The surface this binder covers is a strongly basic one: arginines and a lysine spread over helices, strands and loops, with a tyrosine, a phenylalanine and a few small hydrophobic side chains between them. It belongs to the ribonuclease P protein component from Candidatus Saccharibacteria, the protein partner of the RNA enzyme that trims precursor tRNAs. The binder is a 91-residue minibinder. All structures here are models, and whether each change helped or hurt binding is a computer prediction that no experiment has checked.

Target sequence: MITRAHRFHGHGSLNYVYRHGRTVRGPLMSLRYCPNTRRETYRMAVVVSKKVNKSAVVRNRIRRRVFEAARLLEDSIQAPHDLVFTVFTETVADLPSADITRAVRAQLQQAGVVPSVRQS
Starting binder sequence: NEFRKALKDSDSLFEVIIDVEVEVRMALNKLENSGGGNERKIRKLSRLLDRVDRIMEEYGEYADSGDEEALEEILEELKDIVDERERVVNS

A model of the two together, with the target as the first chain:
């Protein structure tokens, strides 16, 4: 799980990303992102609505699994960004972790937040 | 209306927009996982997601300006999206 320095909460910070960020859609979640040059490292939030699952335990499991996937990729995050993942399927609670990491990597690559395989 | 009452709790418009996006995404995901034969419904729900993206941009402009006309447009569009999602799901 990523450290507290890489997590953010509060609607004000999320609002900024939703106002000024760009969106990458995906099959499990959407990513909104924007550069944050006022910080030295990335920040991340994972939003899981009660509409996805009524159980707070399940929603927290989903958040934890997405945060862990991002932690595995954090050395590849080249510049400070604010990142918001919005999950819209409960299957993330039980998918193989490799599938979650693959989805997160693909979205971060498409956003230009992490490098693609053949950067030139 | 119900959306306006939710807005009294600060940041509520942001959460309402996210909940609408999630509901459309959940419906779309269910149809995509049910096999073939839902192409028309999938296209309709996908267009609703495009409308949600535009609402999020309008929300950003509203948050900058405090323009009440922009707020009312967002609320009307959210209602239309919810109604259309319901029609697609029940058709």
């Amino acid at each position: 799980m990523i450290t507290r320095a890489h997590r953010f909460h509060g609607h004000g910070s999320l609002n900024y990303v939703y106002r000024h960020g760009r969106t990458v859609r995906g099959p499990l979640m959407s990513l909104r992102y924007c550069p944050n040059t006022r910080r030295e490292t990335y920040r991340m939030a994972v939003v899981v609505s009660k509409k996805v699952n009524k159980s707070a335990v399940v929603r927290n499991r989903i958040r934890r699994r997405v945060f862990e996937a991002a932690r595995l990729l954090e050395d590849s995050i080249q510049a400070p960004h604010d990142l918001v993942f919005t999950v819209f399927t409960e299957t993330v609670a039980d998918l193989p972790s490799a599938d979650i990491t693959r989805a997160v990597r693909a979205q971060l690559q498409q956003a230009g937040v992490v490098p693609s395989v053949r950067q030139s | 209306n119900e959306f306006r009452k939710a807005l009294k709790d600060s940041d509520s418009l942001f959460e309402v927009i996210i909940d609408v996006e999630v509901e459309v995404r959940m419906a779309l995901n269910k149809l995509e996982n049910s096999g073939g034969g839902n192409e028309r419904k999938i296209r309709k729900l996908s267009r609703l997601l495009d409308r949600v993206d535009r609402i999020m941009e309008e929300y950003g402009e509203y948050a900058d300006s405090g323009d009440e006309e922009a707020l009312e447009e967002i609320l009307e569009e959210l209602k239309d999206i919810v109604d259309e999602r319901e029609r697609v799901v029940n058709s």

Two binder helices made the contact. On helix 2, F14 and I18 packed around the target's Y18, while D11, D19 and E23 faced its H11, S49 and K51. On helix 3, M56 also packed on Y18, and D50, D53 and D64 formed salt bridges with the target's R25, R32 and R19. The starting binder was the first current lead.

## E23D

E23D was predicted to make binding no different. Position 23 lies on helix 2, where the glutamate packed on the target's K51 and formed a salt bridge with it. The shorter aspartate kept both interactions. Retaining the negative charge opposite a lysine probably explains the tie. The starting binder remained the current lead, with E23 in place.

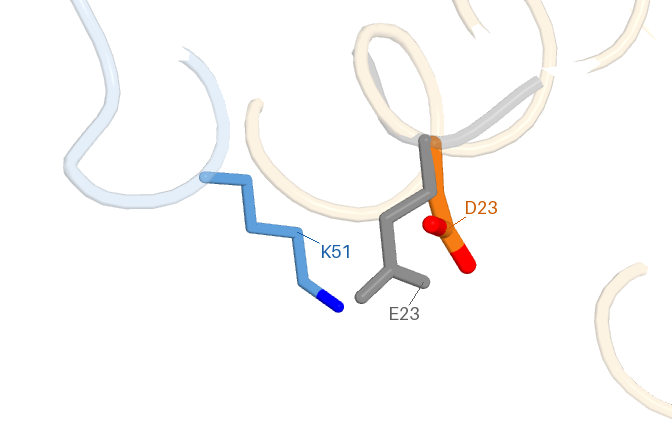
Close-up of E23D beside the target's K51, with the old side chain in gray, the new one in orange and the target residue in blue. Here and below, any dashes link polar atoms that lie close in one sampled model; the description keeps to bonds found in a majority of the models.

## M26Y

Basically, M26Y pushed predicted binding downward. M26, also on helix 2, had packed on the target's K51 and V52. With tyrosine there, the model gave no reliable placement of the side chain, so its new contacts can't be read. The bulkier, rigid ring may have suited the space less well than flexible methionine. M26 was kept.

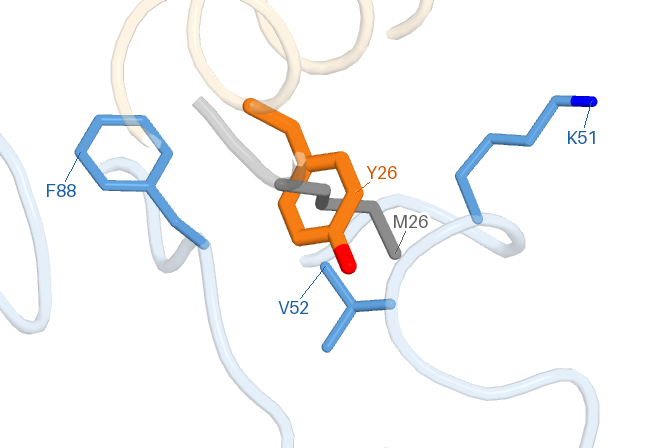
Close-up of M26Y, with the target's K51, V52 and F88.

## M56L

Where M56L was made, this binder's predicted affinity climbed, and by a large margin. Position 56 is on helix 3, and both methionine and leucine packed on the target's Y18. Nearby, the binder's I18 moved its packing from Y18 to V47, F14 lost its contact with H11, and D64 gained a hydrogen bond to N15. Leucine's compact hydrophobic shape may fit better against the tyrosine, although the neighboring shifts could have contributed. M56L was carried forward as the new current lead.

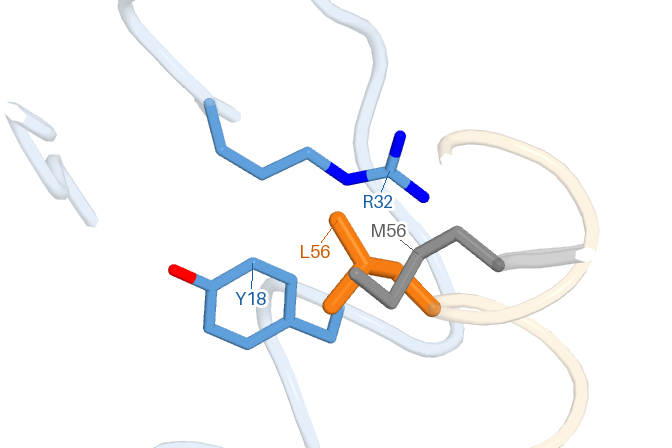
Close-up of M56L, with the target's Y18 and R32.

## D11E

So, the D11E variant versus the current lead: the two were predicted to bind the same. D11, near the start of helix 2, had hydrogen-bonded to the target's H11, whereas glutamate only grazed that histidine. D64 also lost its hydrogen bond to N15 but packed on R19. The hydrogen bond to H11 therefore seems to contribute little by itself, perhaps because the acidic charge stayed. D11 was retained.

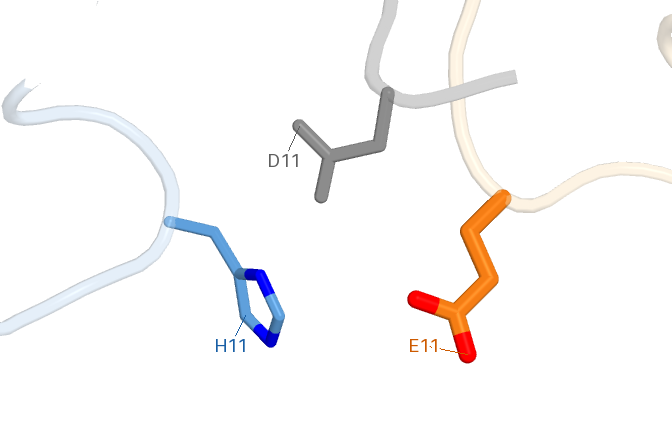
Close-up of D11E near the target's H11, with the old binder laid onto the new pose.

## L56N

Applied to this binder, L56N was predicted to be strongly detrimental to binding the target. This replacement returned to position 56 on helix 3, where leucine packed on the target's Y18. The asparagine side chain could not be placed with confidence. Putting a polar amide where a hydrophobic side chain had met an aromatic ring is the likely cause. L56 stayed in the current lead.

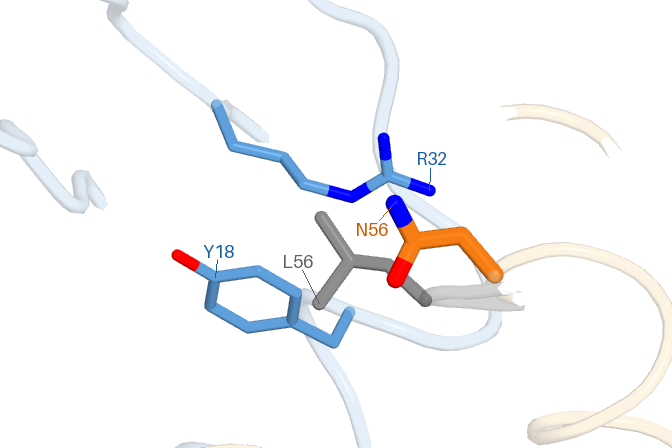
Close-up of L56N, with the target's Y18 and R32.

## S46Q

S46Q was predicted to make binding weaker. S46 sits on helix 3 at the edge of the interface, and both serine and glutamine made only marginal contact with the target's R25. Elsewhere, D53 gained a salt bridge with R32, while L49 lost a hydrogen bond from its backbone to R25 and D64 lost its bond to N15. These mixed changes don't settle the cause. The current lead kept S46.

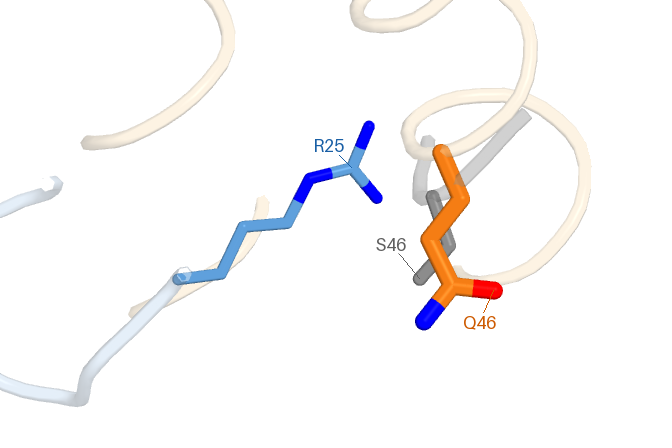
Close-up of S46Q, with the target's R25.

## E21M

Basically, E21M pushed predicted binding nowhere. On helix 2, E21 had hydrogen-bonded to the target's S30; methionine packed on T86 instead. D64 again lost its hydrogen bond to N15. One polar contact had given way to one nonpolar contact, and the two may roughly have offset each other. E21 was kept, alongside the binder's own arginine at position 25.

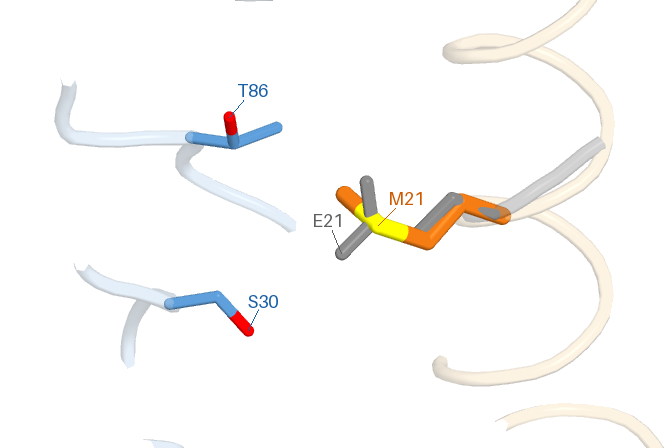
Close-up of E21M, with the target's S30 and T86.

## R25M

Where R25M was made, this binder's predicted affinity climbed, again by a large margin. The binder's R25, on helix 2, had packed on the target's F88; methionine packed on both F88 and the target's own R25. The binder's E21 now formed a salt bridge with that target arginine, and N29 packed on P27. Some contacts disappeared, including V22's packing on S49 and F88 and the backbone hydrogen bond from L49 to R25. Removing a positive charge from an already basic neighborhood is the likeliest benefit. R25M joined M56L in the new current lead.

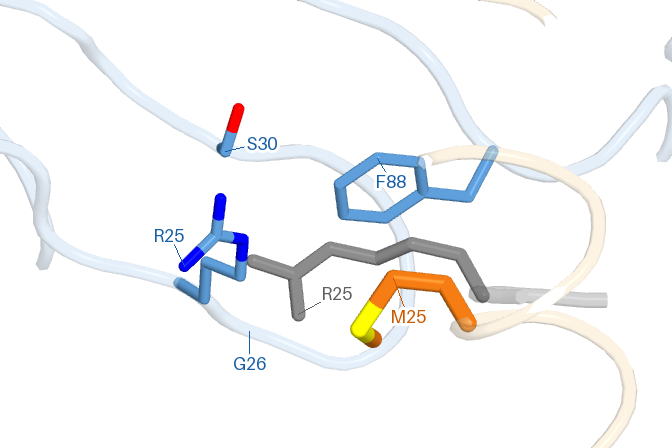
Close-up of R25M, with the target's R25, G26, S30 and F88.

## N29R

So, the N29R variant versus the current lead: the two were predicted to bind the same. N29 lies toward the end of helix 2, where its side chain hydrogen-bonded to the backbone of the target's P27 and packed on that residue. Arginine did both as well. I18 lost its packing on T86, and V22 lost its packing on the target's V52, without a predicted penalty. Preserving the local contacts probably accounts for the tie. N29 remained.

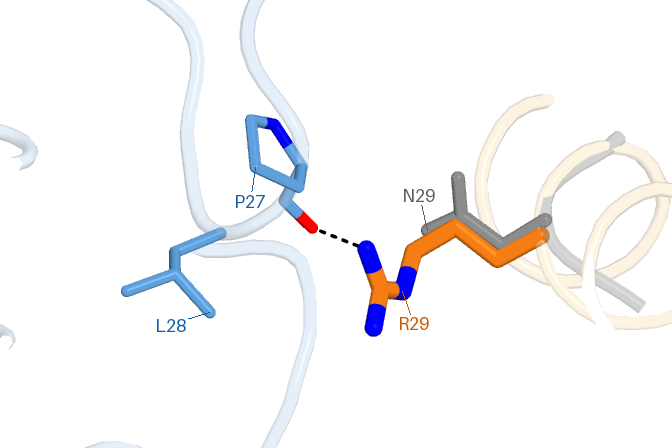
Close-up of N29R, with the target's P27 and L28.

## L56S

Applied to this binder, L56S was predicted to be strongly detrimental to binding the target. Serine at this helix 3 position only brushed the target's Y18, R19 and R32, where leucine had packed firmly on Y18. I18 took up packing on Y18, but F14 lost V47 and I18 lost T86. Serine is small and polar, so lost hydrophobic contact is a reasonable explanation, in line with the asparagine result. L56 was retained.

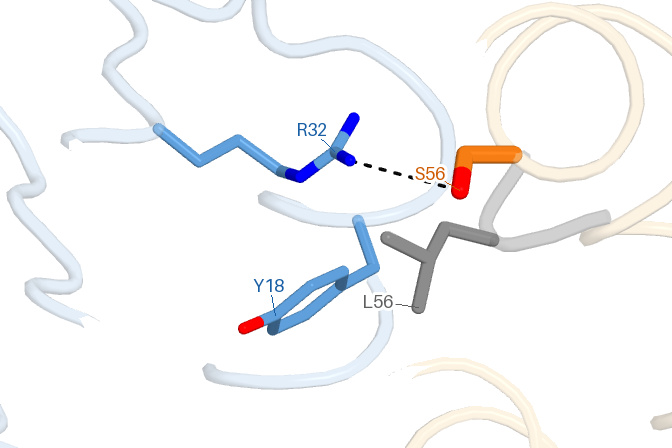
Close-up of L56S, with the target's Y18 and R32.

## M26R

M26R was predicted to make binding no different. In the current lead, M26 on helix 2 touched the target's K51, V52 and F88 only lightly. The arginine side chain hydrogen-bonded to the backbone of K51 and V52, while F14 lost packing on L14 and E23 lost packing on K51. The new hydrogen bonds may have compensated for those losses and for bringing positive charge near a lysine. M26 stayed.

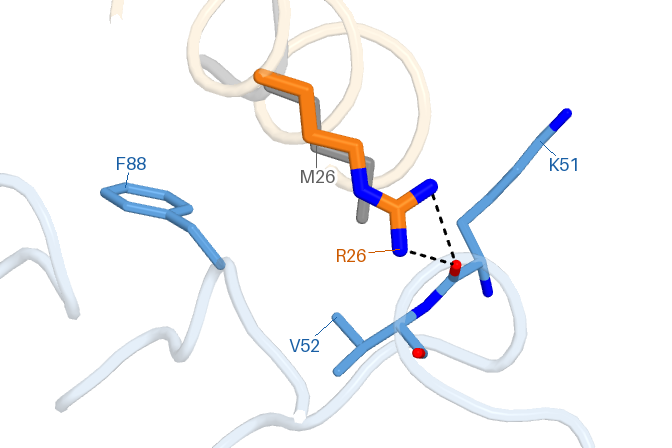
Close-up of M26R, with the target's K51, V52 and F88.

## V52I

Basically, V52I pushed predicted binding nowhere. This is the binder's V52, on helix 3, which had only slight contact with the target's R25. Isoleucine did no more, though M26 gained packing on the target's V52. The replacement was a small one between similar hydrophobic side chains at a marginal position, so little change is unsurprising. The binder's V52 was kept.

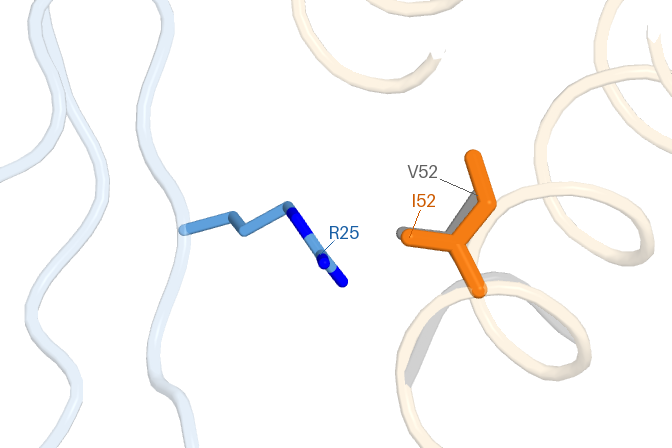
Close-up of V52I in the binder, with the target's R25.

## M25G

Where M25G was made, this binder's predicted affinity slipped a long way. M25 had packed on the target's R25 and F88 from helix 2; glycine left only a faint contact with F88. F14 and I18 also lost packing on V47, and I18 lost T86, despite gains by E21, V22 and M26 elsewhere. With no side chain, glycine could not replace methionine's hydrophobic contact, which probably explains much of the drop. M25 remained in the current lead.

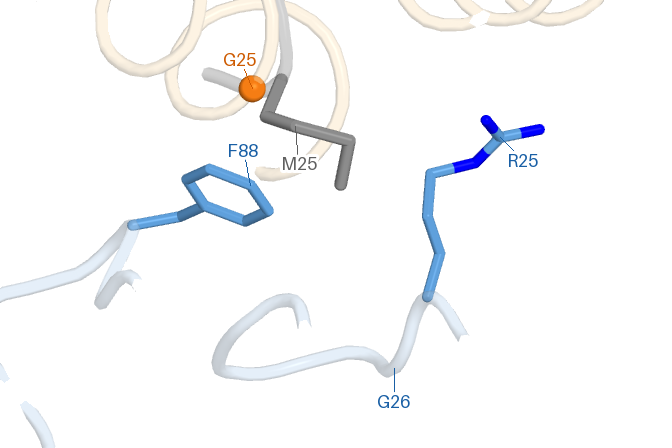
Close-up of M25G, with the target's R25, G26 and F88.

## E23Q

So, the E23Q variant versus the current lead: the variant was predicted to bind weaker. E23 had packed on the target's K51 and formed a salt bridge with it, but glutamine barely reached the lysine. D11 also lost its hydrogen bond to H11. Glutamine is close to glutamate in size but carries no charge, so the lost attraction to K51 is the probable reason. That also fits the tie seen with aspartate. E23 was kept.

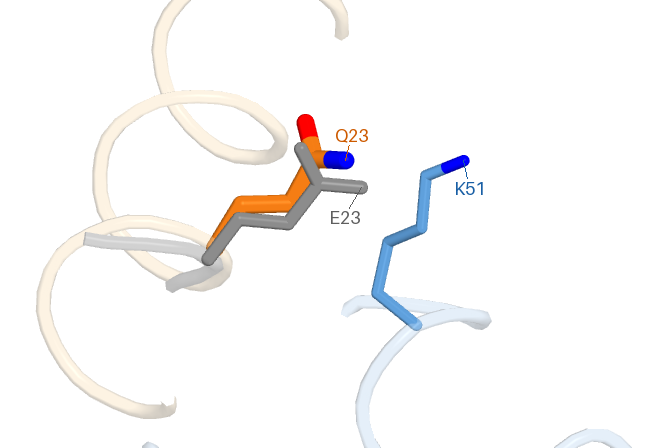
Close-up of E23Q, with the target's K51.

## E21H

Applied to this binder, E21H was predicted to be strongly detrimental to binding the target. With M25 now in the lead, E21 on helix 2 formed a salt bridge with the target's R25 and packed on F88. Histidine kept neither and touched S30 only weakly. N29 also lost its packing on P27, while V22 and D53 gained contacts. Losing a negative charge beside an arginine is the likely problem. E21 stayed.

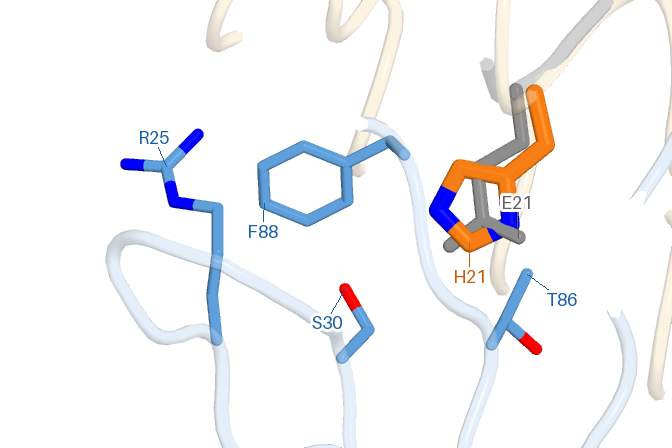
Close-up of E21H, with the target's R25, S30, T86 and F88.

## E21D

E21D was predicted to make binding much weaker. Aspartate preserved the salt bridge with the target's R25 but lost glutamate's packing on F88. I18, V22 and N29 also lost packing on T86, V52 and P27 respectively, while V22 gained F88. The charge alone was evidently not enough in the model; aspartate's shorter side chain may have given up needed contact. E21 remained.

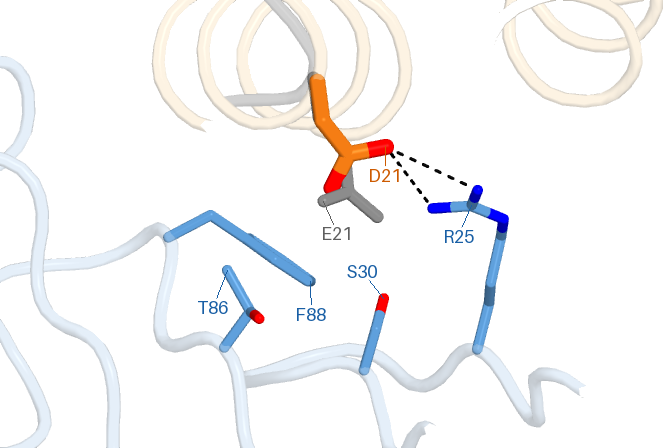
Close-up of E21D, with the target's R25, S30, T86 and F88.

## D9S

Basically, D9S pushed predicted binding nowhere. D9 lies in the loop before helix 2 and had no lasting contact with the target, and neither did serine. V22 lost its packing on the target's V52, with no predicted cost. A position this detached from the surface would be expected to matter little. D9 was retained.

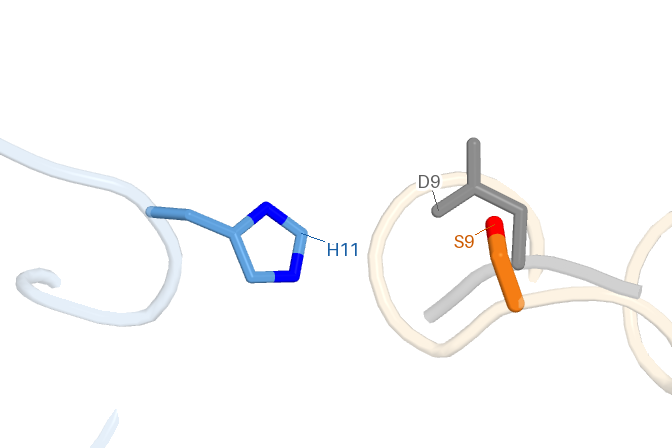
Close-up of D9S, with the target's H11.

## E21L

Where E21L was made, this binder's predicted affinity slipped. Leucine gave up glutamate's salt bridge with the target's R25 and its packing on F88, leaving a faint contact with T86. V22 and M26 both gained packing on F88, but N29 lost its hydrogen bond to the backbone of P27. A hydrophobic side chain cannot replace the charge pairing with arginine, which probably weighed against it. E21 was kept.

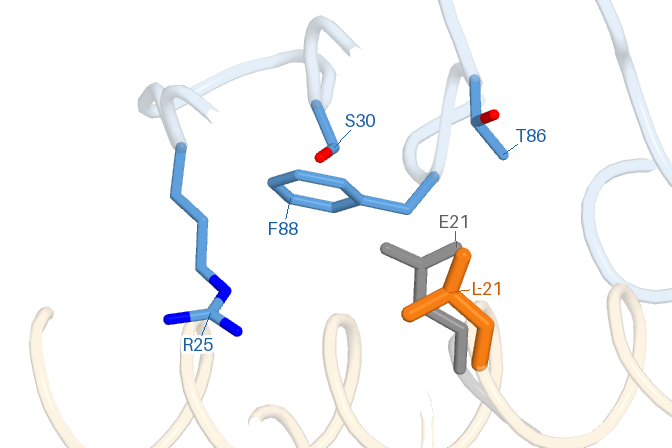
Close-up of E21L, with the target's R25, S30, T86 and F88.

## E57F

So, the E57F variant versus the current lead: the variant was predicted to bind weaker. E57, on helix 3, packed on the target's R19, and phenylalanine did too. D53 gained a salt bridge with R32, but D11 lost its hydrogen bond to H11 and V22 its packing on V52. Removing a negative charge next to an arginine is a plausible reason. E57 stayed.

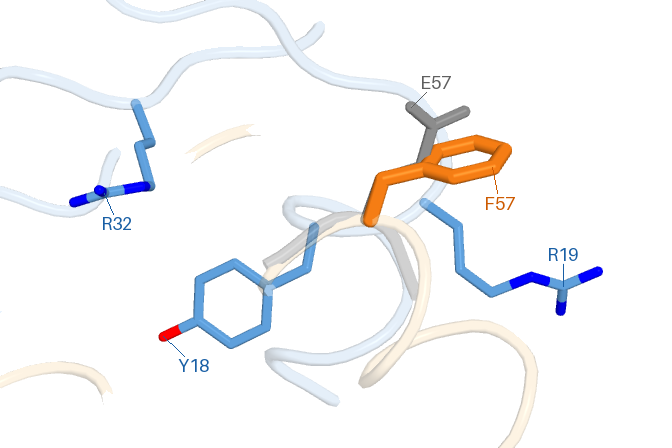
Close-up of E57F, with the target's Y18, R19 and R32.

## The final binder and what this target wants

The best design overall was the starting binder with M56L and R25M, predicted to bind far more strongly than the start.

Final binder sequence: NEFRKALKDSDSLFEVIIDVEVEVMMALNKLENSGGGNERKIRKLSRLLDRVDRILEEYGEYADSGDEEALEEILEELKDIVDERERVVNS

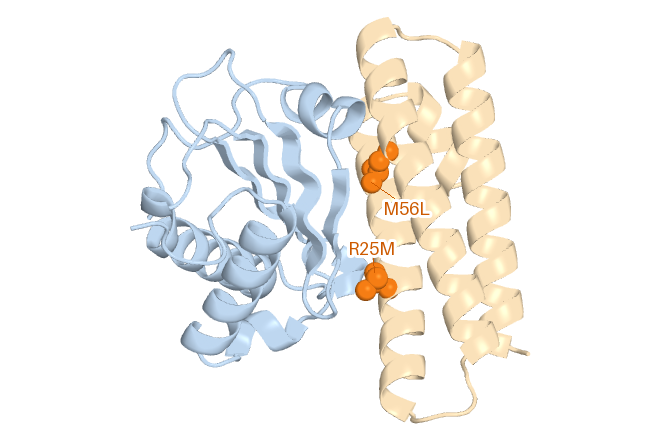
The whole final complex, with the target in pale blue, the binder in pale orange and the side chains that differ from the start as orange spheres.

The predictions favor a binder that sets hydrophobic side chains against the target's exposed rings and surrounds them with negative charge. Position 56 carried much of the interface: leucine against the target's Y18 was favored over methionine, and polar asparagine and serine were both strongly disfavored. Position 25 favored methionine, which packed on the target's R25 and F88. Arginine was much less favorable there, and so was glycine in place of methionine.

Acidic side chains suited the basic rim. Position 23 favored a negative charge facing K51, with aspartate and glutamate equivalent in the starting binder and glutamine weaker later. Position 21 depended on its surroundings. Methionine was tolerated while the binder still had R25, but once M25 was present, glutamate was favored over histidine, aspartate and leucine, which suggests that both charge and reach matter. Glutamate was also preferred to phenylalanine at position 57. D19, D53 and D64 made polar or charged contacts in the final model, but they were never varied, so their importance is only inferred.

Other positions were more forgiving. Position 11 accepted either acid, position 29 accepted asparagine or arginine, and changes at 9 and 52 made little difference. Position 26 tolerated arginine in the later lead, though tyrosine was unfavorable in the starting binder. The weaker result for glutamine at position 46 remains unexplained. Overall, the predictions advise against polar side chains facing Y18, lost bulk at position 25, and lost negative charge beside K51 or, once M25 is in place, the target's R25.